The target is an integral membrane protein from Pseudomonadota, and the sequence used may be just one domain of it. The binding site combines strands and loops with a helix rich in alanine and leucine, offering exposed backbone, nonpolar patches and scattered charges.

Target sequence: MFGMRKQPPIRTLVGEGTVIEGEIRFSEGLRIDGRVMGNVLALGDERNLLVIGEKASIAGRVKAGHVIVNGEVRGPLESDELLELQPKARIEGNVRYERLEMHQGAQVNGELRPLASEDKPALRLAANAVLSAVGHNTRAIPDRESQESP

The starting design is a 73-residue minibinder: SRQTYNLIFPYKLGGKEYRFTVEVEMTQKELNLYLRAFHALQKVIEKKGIDLTPEQMRQAFMKVYQEMLKEEQ

Folding the sequences together gives this model.
Amino acid sequence: MFGMRKQPPIRTLVGEGTVIEGEIRFSEGLRIDGRVMGNVLALGDERNLLVIGEKASIAGRVKAGHVIVNGEVRGPLESDELLELQPKARIEGNVRYERLEMHQGAQVNGELRPLASEDKPALRLAANAVLSAVGHNTRAIPDRESQESP
Amino acid sequence: SRQTYNLIFPYKLGGKEYRFTVEVEMTQKELNLYLRAFHALQKVIEKKGIDLTPEQMRQAFMKVYQEMLKEEQ
């Protein structure tokens, strides 16, 4: 129902050189340029924005709506509106997203999984492709010695 | 606009962990379809308990992705 919602303002800054040990819970906009050893979690259902700066490092779980990654995240990341991975982004962990914009240079060492888990059309195509790859080409008529195509 | 992506996925085959590496050039929209195809294929393989070789995985994946592209258009 909400196709044109404004990006919330940045009201909180974790500055370069700041180290936080513990969990950050935030609303509206948060920019992190420092180090966080713990989770970063958006509160509630309202629009929110998390910006992770190029020098920033988060070691823990990240969950927010609109996430812009320029720096490093080591842990699971979930973005339920829009995930933007900028060229210097480095993620080590599994990523769940609703919409993804991934720029050249960004790296994800882990699984990139859409939040929409019931993708029946895709699952049917996948099932057919798997069956084609393994099962039905094993009949020996005609009897050929290799699996290479002509 | 089109961009080059380098994606690294761990997956398991026969109890060992492998890294699936893909370098592709595509639009953001195409990338999202690409990732949907990969996820669906992983889910089917895990559910059915079927082991694919890396080449079989690549072939099955490309087939799913290409069919999704046709359905989107």

Every structure and outcome here comes from computation, with nothing measured in a lab. Each candidate makes replacements in the binder and is compared with the reference, the best design so far.

## Candidate 1

What do L31->E, L52->N and K63->R do together? L31 rests on target M102, L52 grazes target V134, and K63 lies against target A129 while hydrogen bonding to S132.

Prediction: Binding is reduced, and the model cannot place the binder reliably. A charge beside the nonpolar M102 is a plausible cause, though any of the three could contribute.

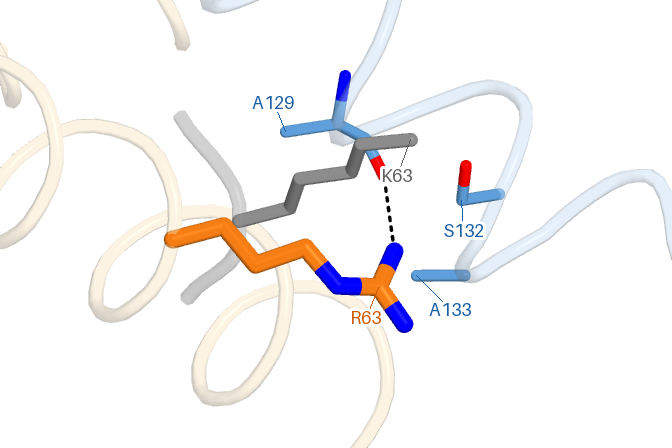
K63->R near target A129, S132 and A133, with the old side chain gray, the new one orange and target residues blue. These views use one predicted model apiece and draw its polar contacts as dashes; the text counts only contacts that most of the models share.

## Candidate 2

How about Q28->H with Q42->K? In the first helix, Q28 touches target E101 and hydrogen bonds to the M102 backbone, while Q42 brushes target E111.

Prediction: Binding is essentially unchanged, so the starting design remains the reference. H28 keeps both interactions and also leans on M102, suggesting that another polar group can serve here. K42 forms a salt bridge with E111, without evident benefit.

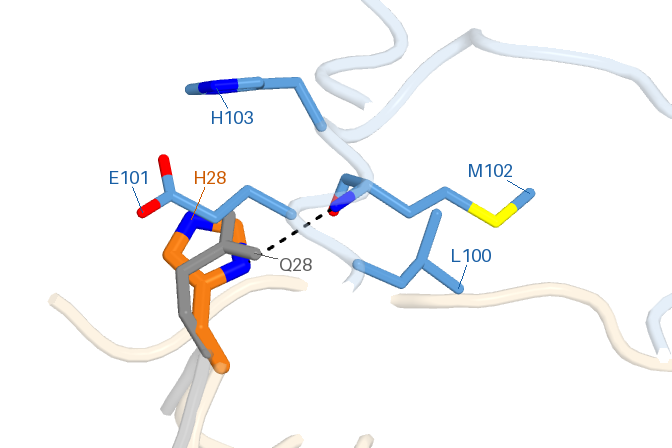
Q28->H beside target E101 and M102.

## Candidate 3

What follows from Q28->L and K63->A? Both original residues make hydrogen bonds, Q28 to the target M102 backbone and K63 to target S132.

Prediction: The pair reduces binding and leaves the pose uncertain. Neither new side chain can hydrogen bond, which may explain the loss.

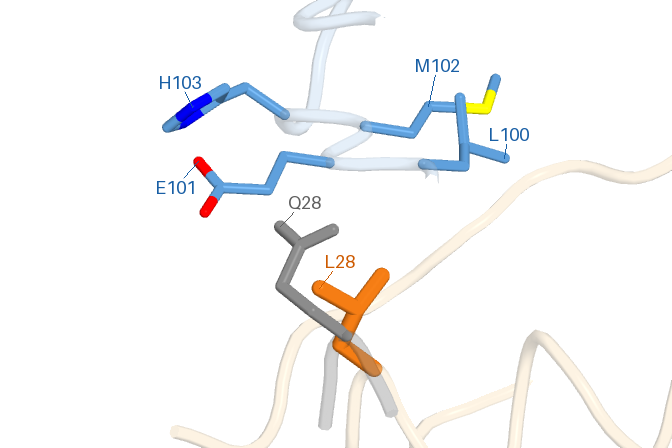
Q28->L beside target E101 and M102.

## Candidate 4

And T4->A with Q28->F? T4, in the first strand, only skims target Q104, whereas Q28 engages target E101 and M102.

Prediction: Binding is reduced, with no dependable pose. Like leucine, phenylalanine offers the target backbone no polar partner, making it the likelier culprit.

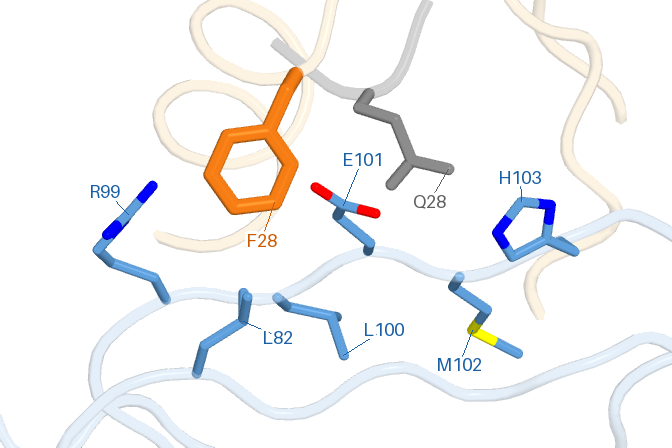
Q28->F among target L100, E101, M102 and H103.

## Candidate 5

How does the target's helix respond to L41->E and L52->Q? L41 sits against target A126, and the loop residue L52 lightly touches target V134.

Prediction: Binding is reduced, and no convincing complex emerges. Two polar side chains probably suit this nonpolar surface poorly, and they may also disturb the binder's own packing.

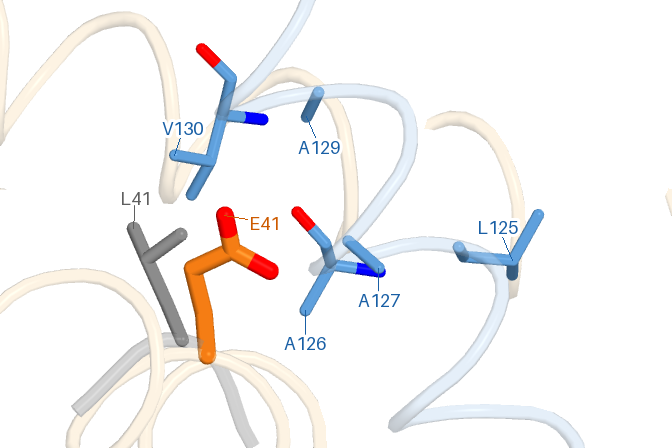
L41->E near target A126 and V130, with the variant laid onto the earlier design's pose.

## Candidate 6

What happens with H39->Y and A60->I? H39 lies on target R113 and P114, and A60, in the second helix, meets target A129.

Prediction: Binding is improved, and this becomes the reference. Y39 keeps the same partners, while I60 reaches target V130 and A133 as well as A129. Binder M68 gains target L125, although binder L41 leaves A126 and Q56 loses its hydrogen bond to the A133 backbone. Larger side chains plausibly cover these surfaces more fully, but their contributions cannot be separated.

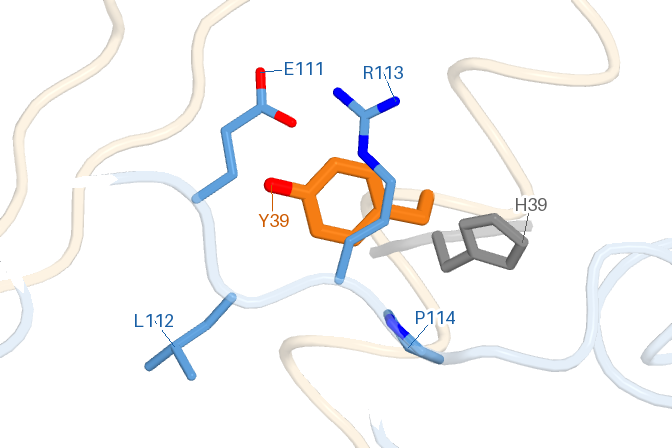
H39->Y against target R113 and P114.

## Candidate 7

Where do K12->H and Q28->N lead? K12 has no lasting target contact, while Q28 touches target E101 and bonds to the M102 backbone.

Prediction: Binding improves, and both replacements are carried forward. N28 preserves glutamine's interactions, H12 stays clear of the target, and binder Y39 adds target L112. The shorter amide may let the helix settle closer, though an indirect effect of H12 is also possible.

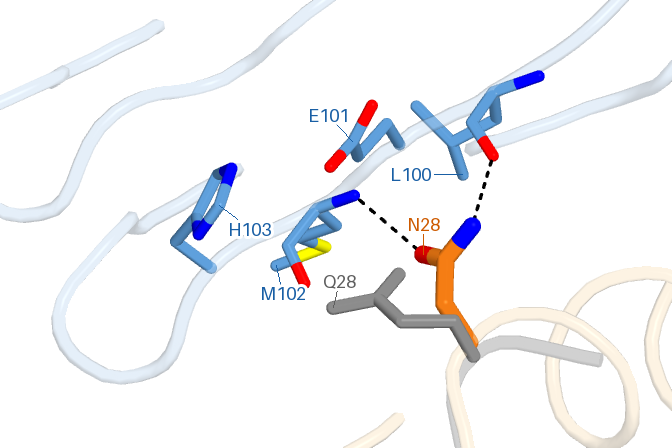
Q28->N beside target E101 and M102.

## Candidate 8

What about L13->I and Y65->F? Neither L13 in the first strand nor Y65 in the second helix regularly touches the target.

Prediction: Binding is reduced, and the reference stands. The pose shifts although neither new residue engages the target. Contacts do not explain this, but altered packing within the binder might.

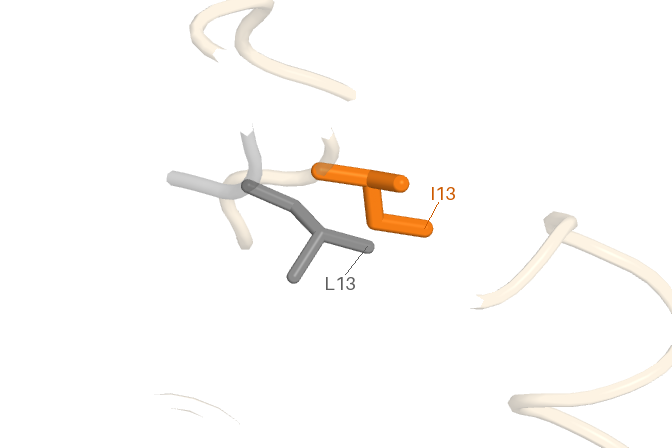
L13->I, with the old binder laid onto the new pose and no target residue close enough to draw.

## Candidate 9

What comes of P10->R, A40->P and E67->D? P10 grazes target E111, A40 nestles against target A122 and L123, and E67 lies along target L125.

Prediction: Binding is greatly reduced, and the binder finds no reliable position. Proline lacks the backbone hydrogen a helix needs, so it may distort the first helix at a close contact. The other replacements could add to the damage.

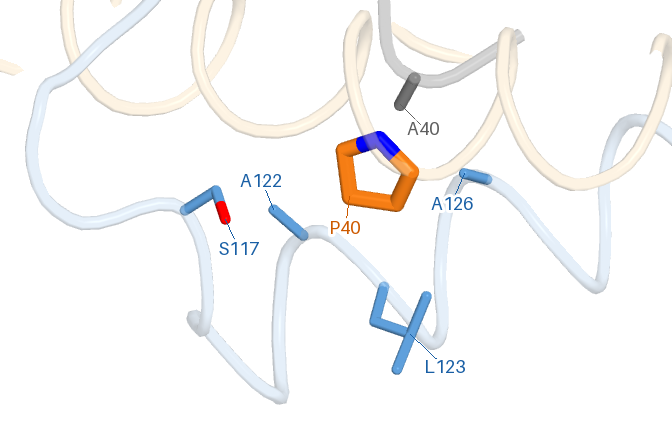
A40->P near target A122 and L123.

## Candidate 10

Suppose E67->D comes with A40->R instead? Again the original partners are target L125 for E67, and target A122 and L123 for A40.

Prediction: Here too binding is sharply reduced, with the pose unresolved. Arginine is probably too bulky for alanine's niche. However, both candidates share D67, whose shorter chain may cover L125 poorly, so position 40 cannot take all the blame.

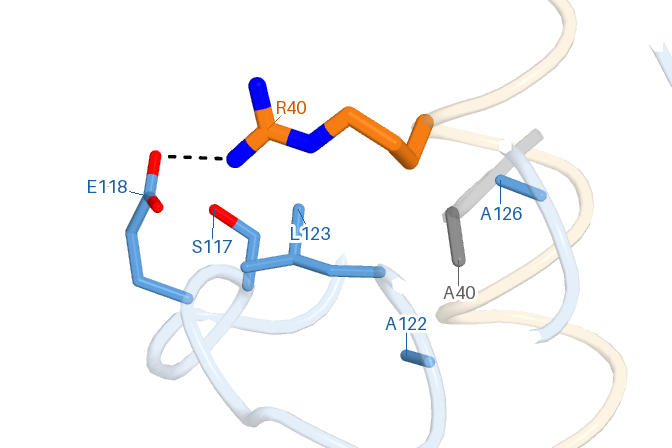
A40->R near target A122 and L123.

## Candidate 11

How do N28->F and Y39->M fare? N28 touches target E101 and bonds to the M102 backbone, while Y39 spans target E111 through P114.

Prediction: They reduce binding severely and yield no trustworthy pose. Giving up a hydrogen-bonding amide and a broad ring together likely weakens two anchors on the target's strands.

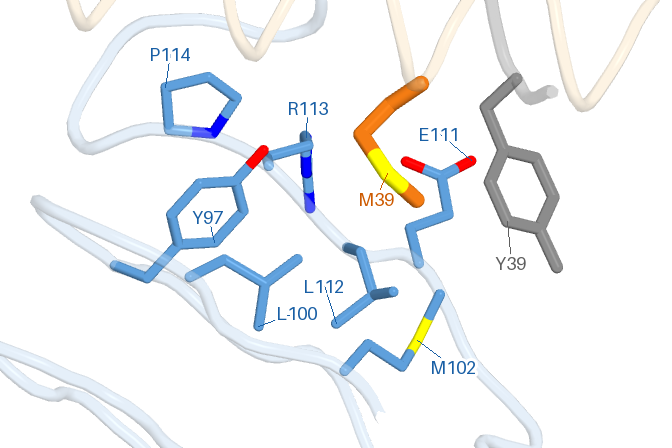
Y39->M near target L112, R113 and P114.

## Candidate 12

What is the effect of E17->P with K63->V? E17, in the second strand, has no steady target partner, and K63 now only brushes target A129.

Prediction: Binding is about unchanged, and neither replacement is kept. V63 settles on A129, while P17 makes no lasting contact. Lysine thus seems dispensable in this reference.

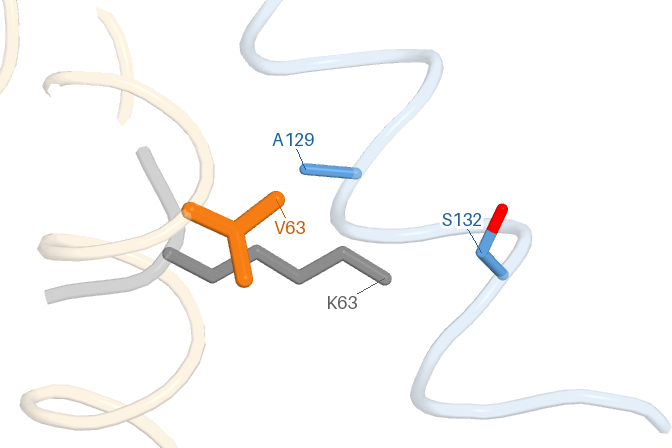
K63->V beside target A129 and S132.

## Candidate 13

What do D51->E and T53->S bring? Both sit in the loop between the binder's helices, without consistent target contact.

Prediction: Binding is improved, giving a new reference. The pose shifts, with E51 skimming target R139, A140 and I141, and S53 grazing target P142. Such light contacts hardly explain the gain, which may owe more to the repositioning.

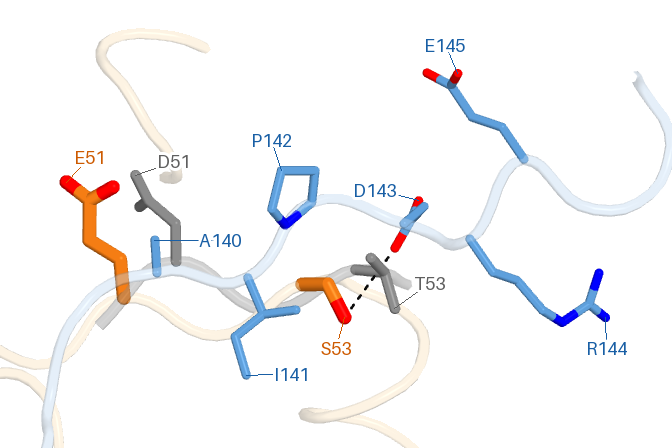
D51->E and T53->S near target A140, I141 and P142.

## Candidate 14

What if N28->Q is paired with L31->K? N28 bonds to the backbone of target M102, and L31 rests against the same residue.

Prediction: Binding is strongly reduced, with no credible placement. Glutamine served at 28 in earlier references, so suspicion falls mainly on K31. Together with the earlier L31->E, this suggests that M102 tolerates neither charge beside it.

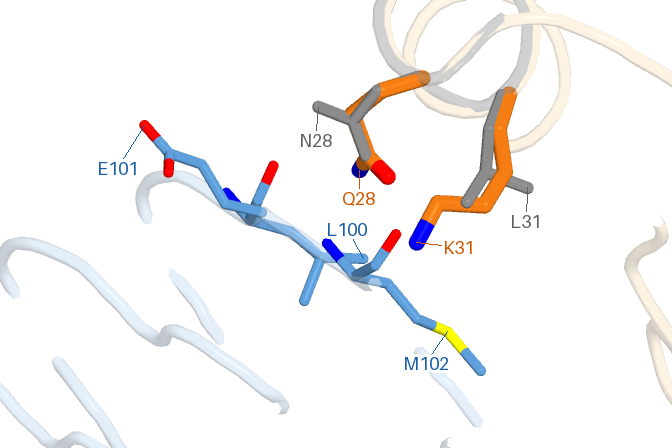
L31->K and N28->Q near target L100, E101 and M102, with the variant laid onto the earlier design's pose.

## Candidate 15

How do Q42->E, I45->L and I50->V combine? Q42 lightly touches target R113, while I45 and the loop residue I50 just reach target V130.

Prediction: The trio improves binding and enters the reference. E42 forms a salt bridge with R113, L45 sits firmly on V130, and V50 meets target I141. Charge pairing and a closer nonpolar fit could both help, and no candidate isolates either.

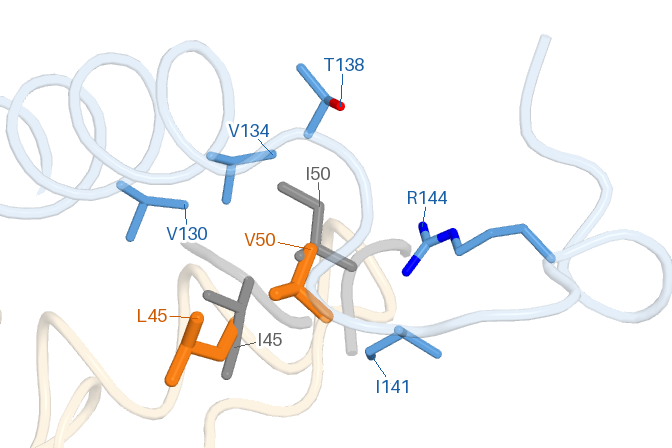
I50->V and I45->L near target V130 and I141.

## Candidate 16

What results from L52->F, M68->L and L69->Y? M68 covers target A122 and L125, while L52 and L69 currently lack steady target contacts.

Prediction: Binding is greatly reduced, so the reference is retained. Yet F52 contacts target V130, A133 and V134, L68 keeps methionine's partners, and Y69 stays off the target. Binder E17 even loses its unfavorable approach to target E111. These contacts leave the loss unexplained, though the new rings might strain the binder's fold.

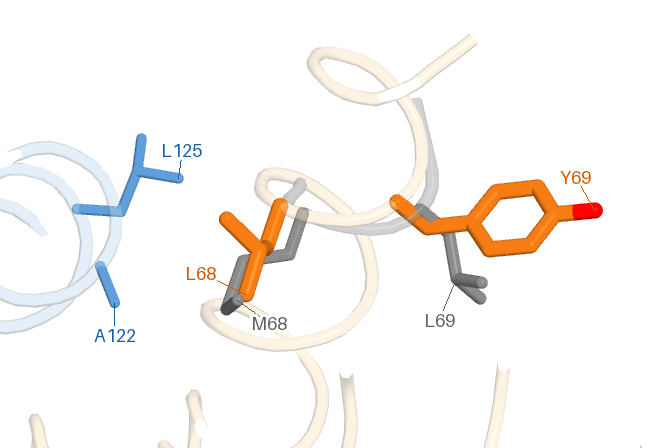
M68->L and L69->Y, shown with target A122 and L125.

## What the target asks of a binder

The best design is candidate 15, with a confidently modelled interface and predicted binding far better than at the start. It carries K12->H, Q28->N, H39->Y, Q42->E, I45->L, I50->V, D51->E, T53->S and A60->I.

Its sequence is: SRQTYNLIFPYHLGGKEYRFTVEVEMTNKELNLYLRAFYALEKVLEKKGVELSPEQMRQIFMKVYQEMLKEEQ

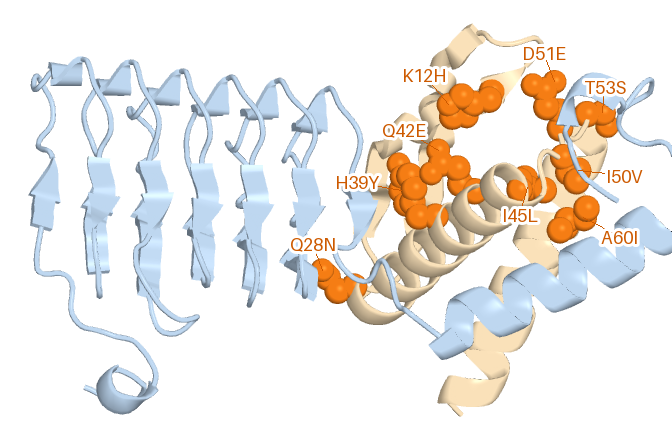
The final complex, with the target pale blue, the binder pale orange and side chains that differ from the start as orange spheres.

Along the target's strands, the predictions favor polar partners for exposed backbone, with nonpolar packing alongside. Binder Q3, Y5, N28 and N32 hydrogen bond to the backbone of target Q104, M102 and L100. Binder L31 covers target M102, L35 meets Y97 and L112, and the Y39 ring spans L112 through P114. Binder R36 and E42 pair with the opposite charges of target D119 and R113.

Against the target's helix, the predictions favor a small residue at binder position 40 and nonpolar side chains at 44, 45, 60, 64 and 68. Binder E67 lies along target L125, and V50 reaches I141 beyond the helix.

They disfavor charge at binder position 31, leucine or phenylalanine at 28, and proline or arginine at 40 combined with aspartate at 67. Candidates replacing L52, including one with L41->E, also fare worse. Because replacements always come in groups, these preferences remain inferences, and neither extra contacts nor a conservative swap away from the interface guarantees that predicted binding will hold.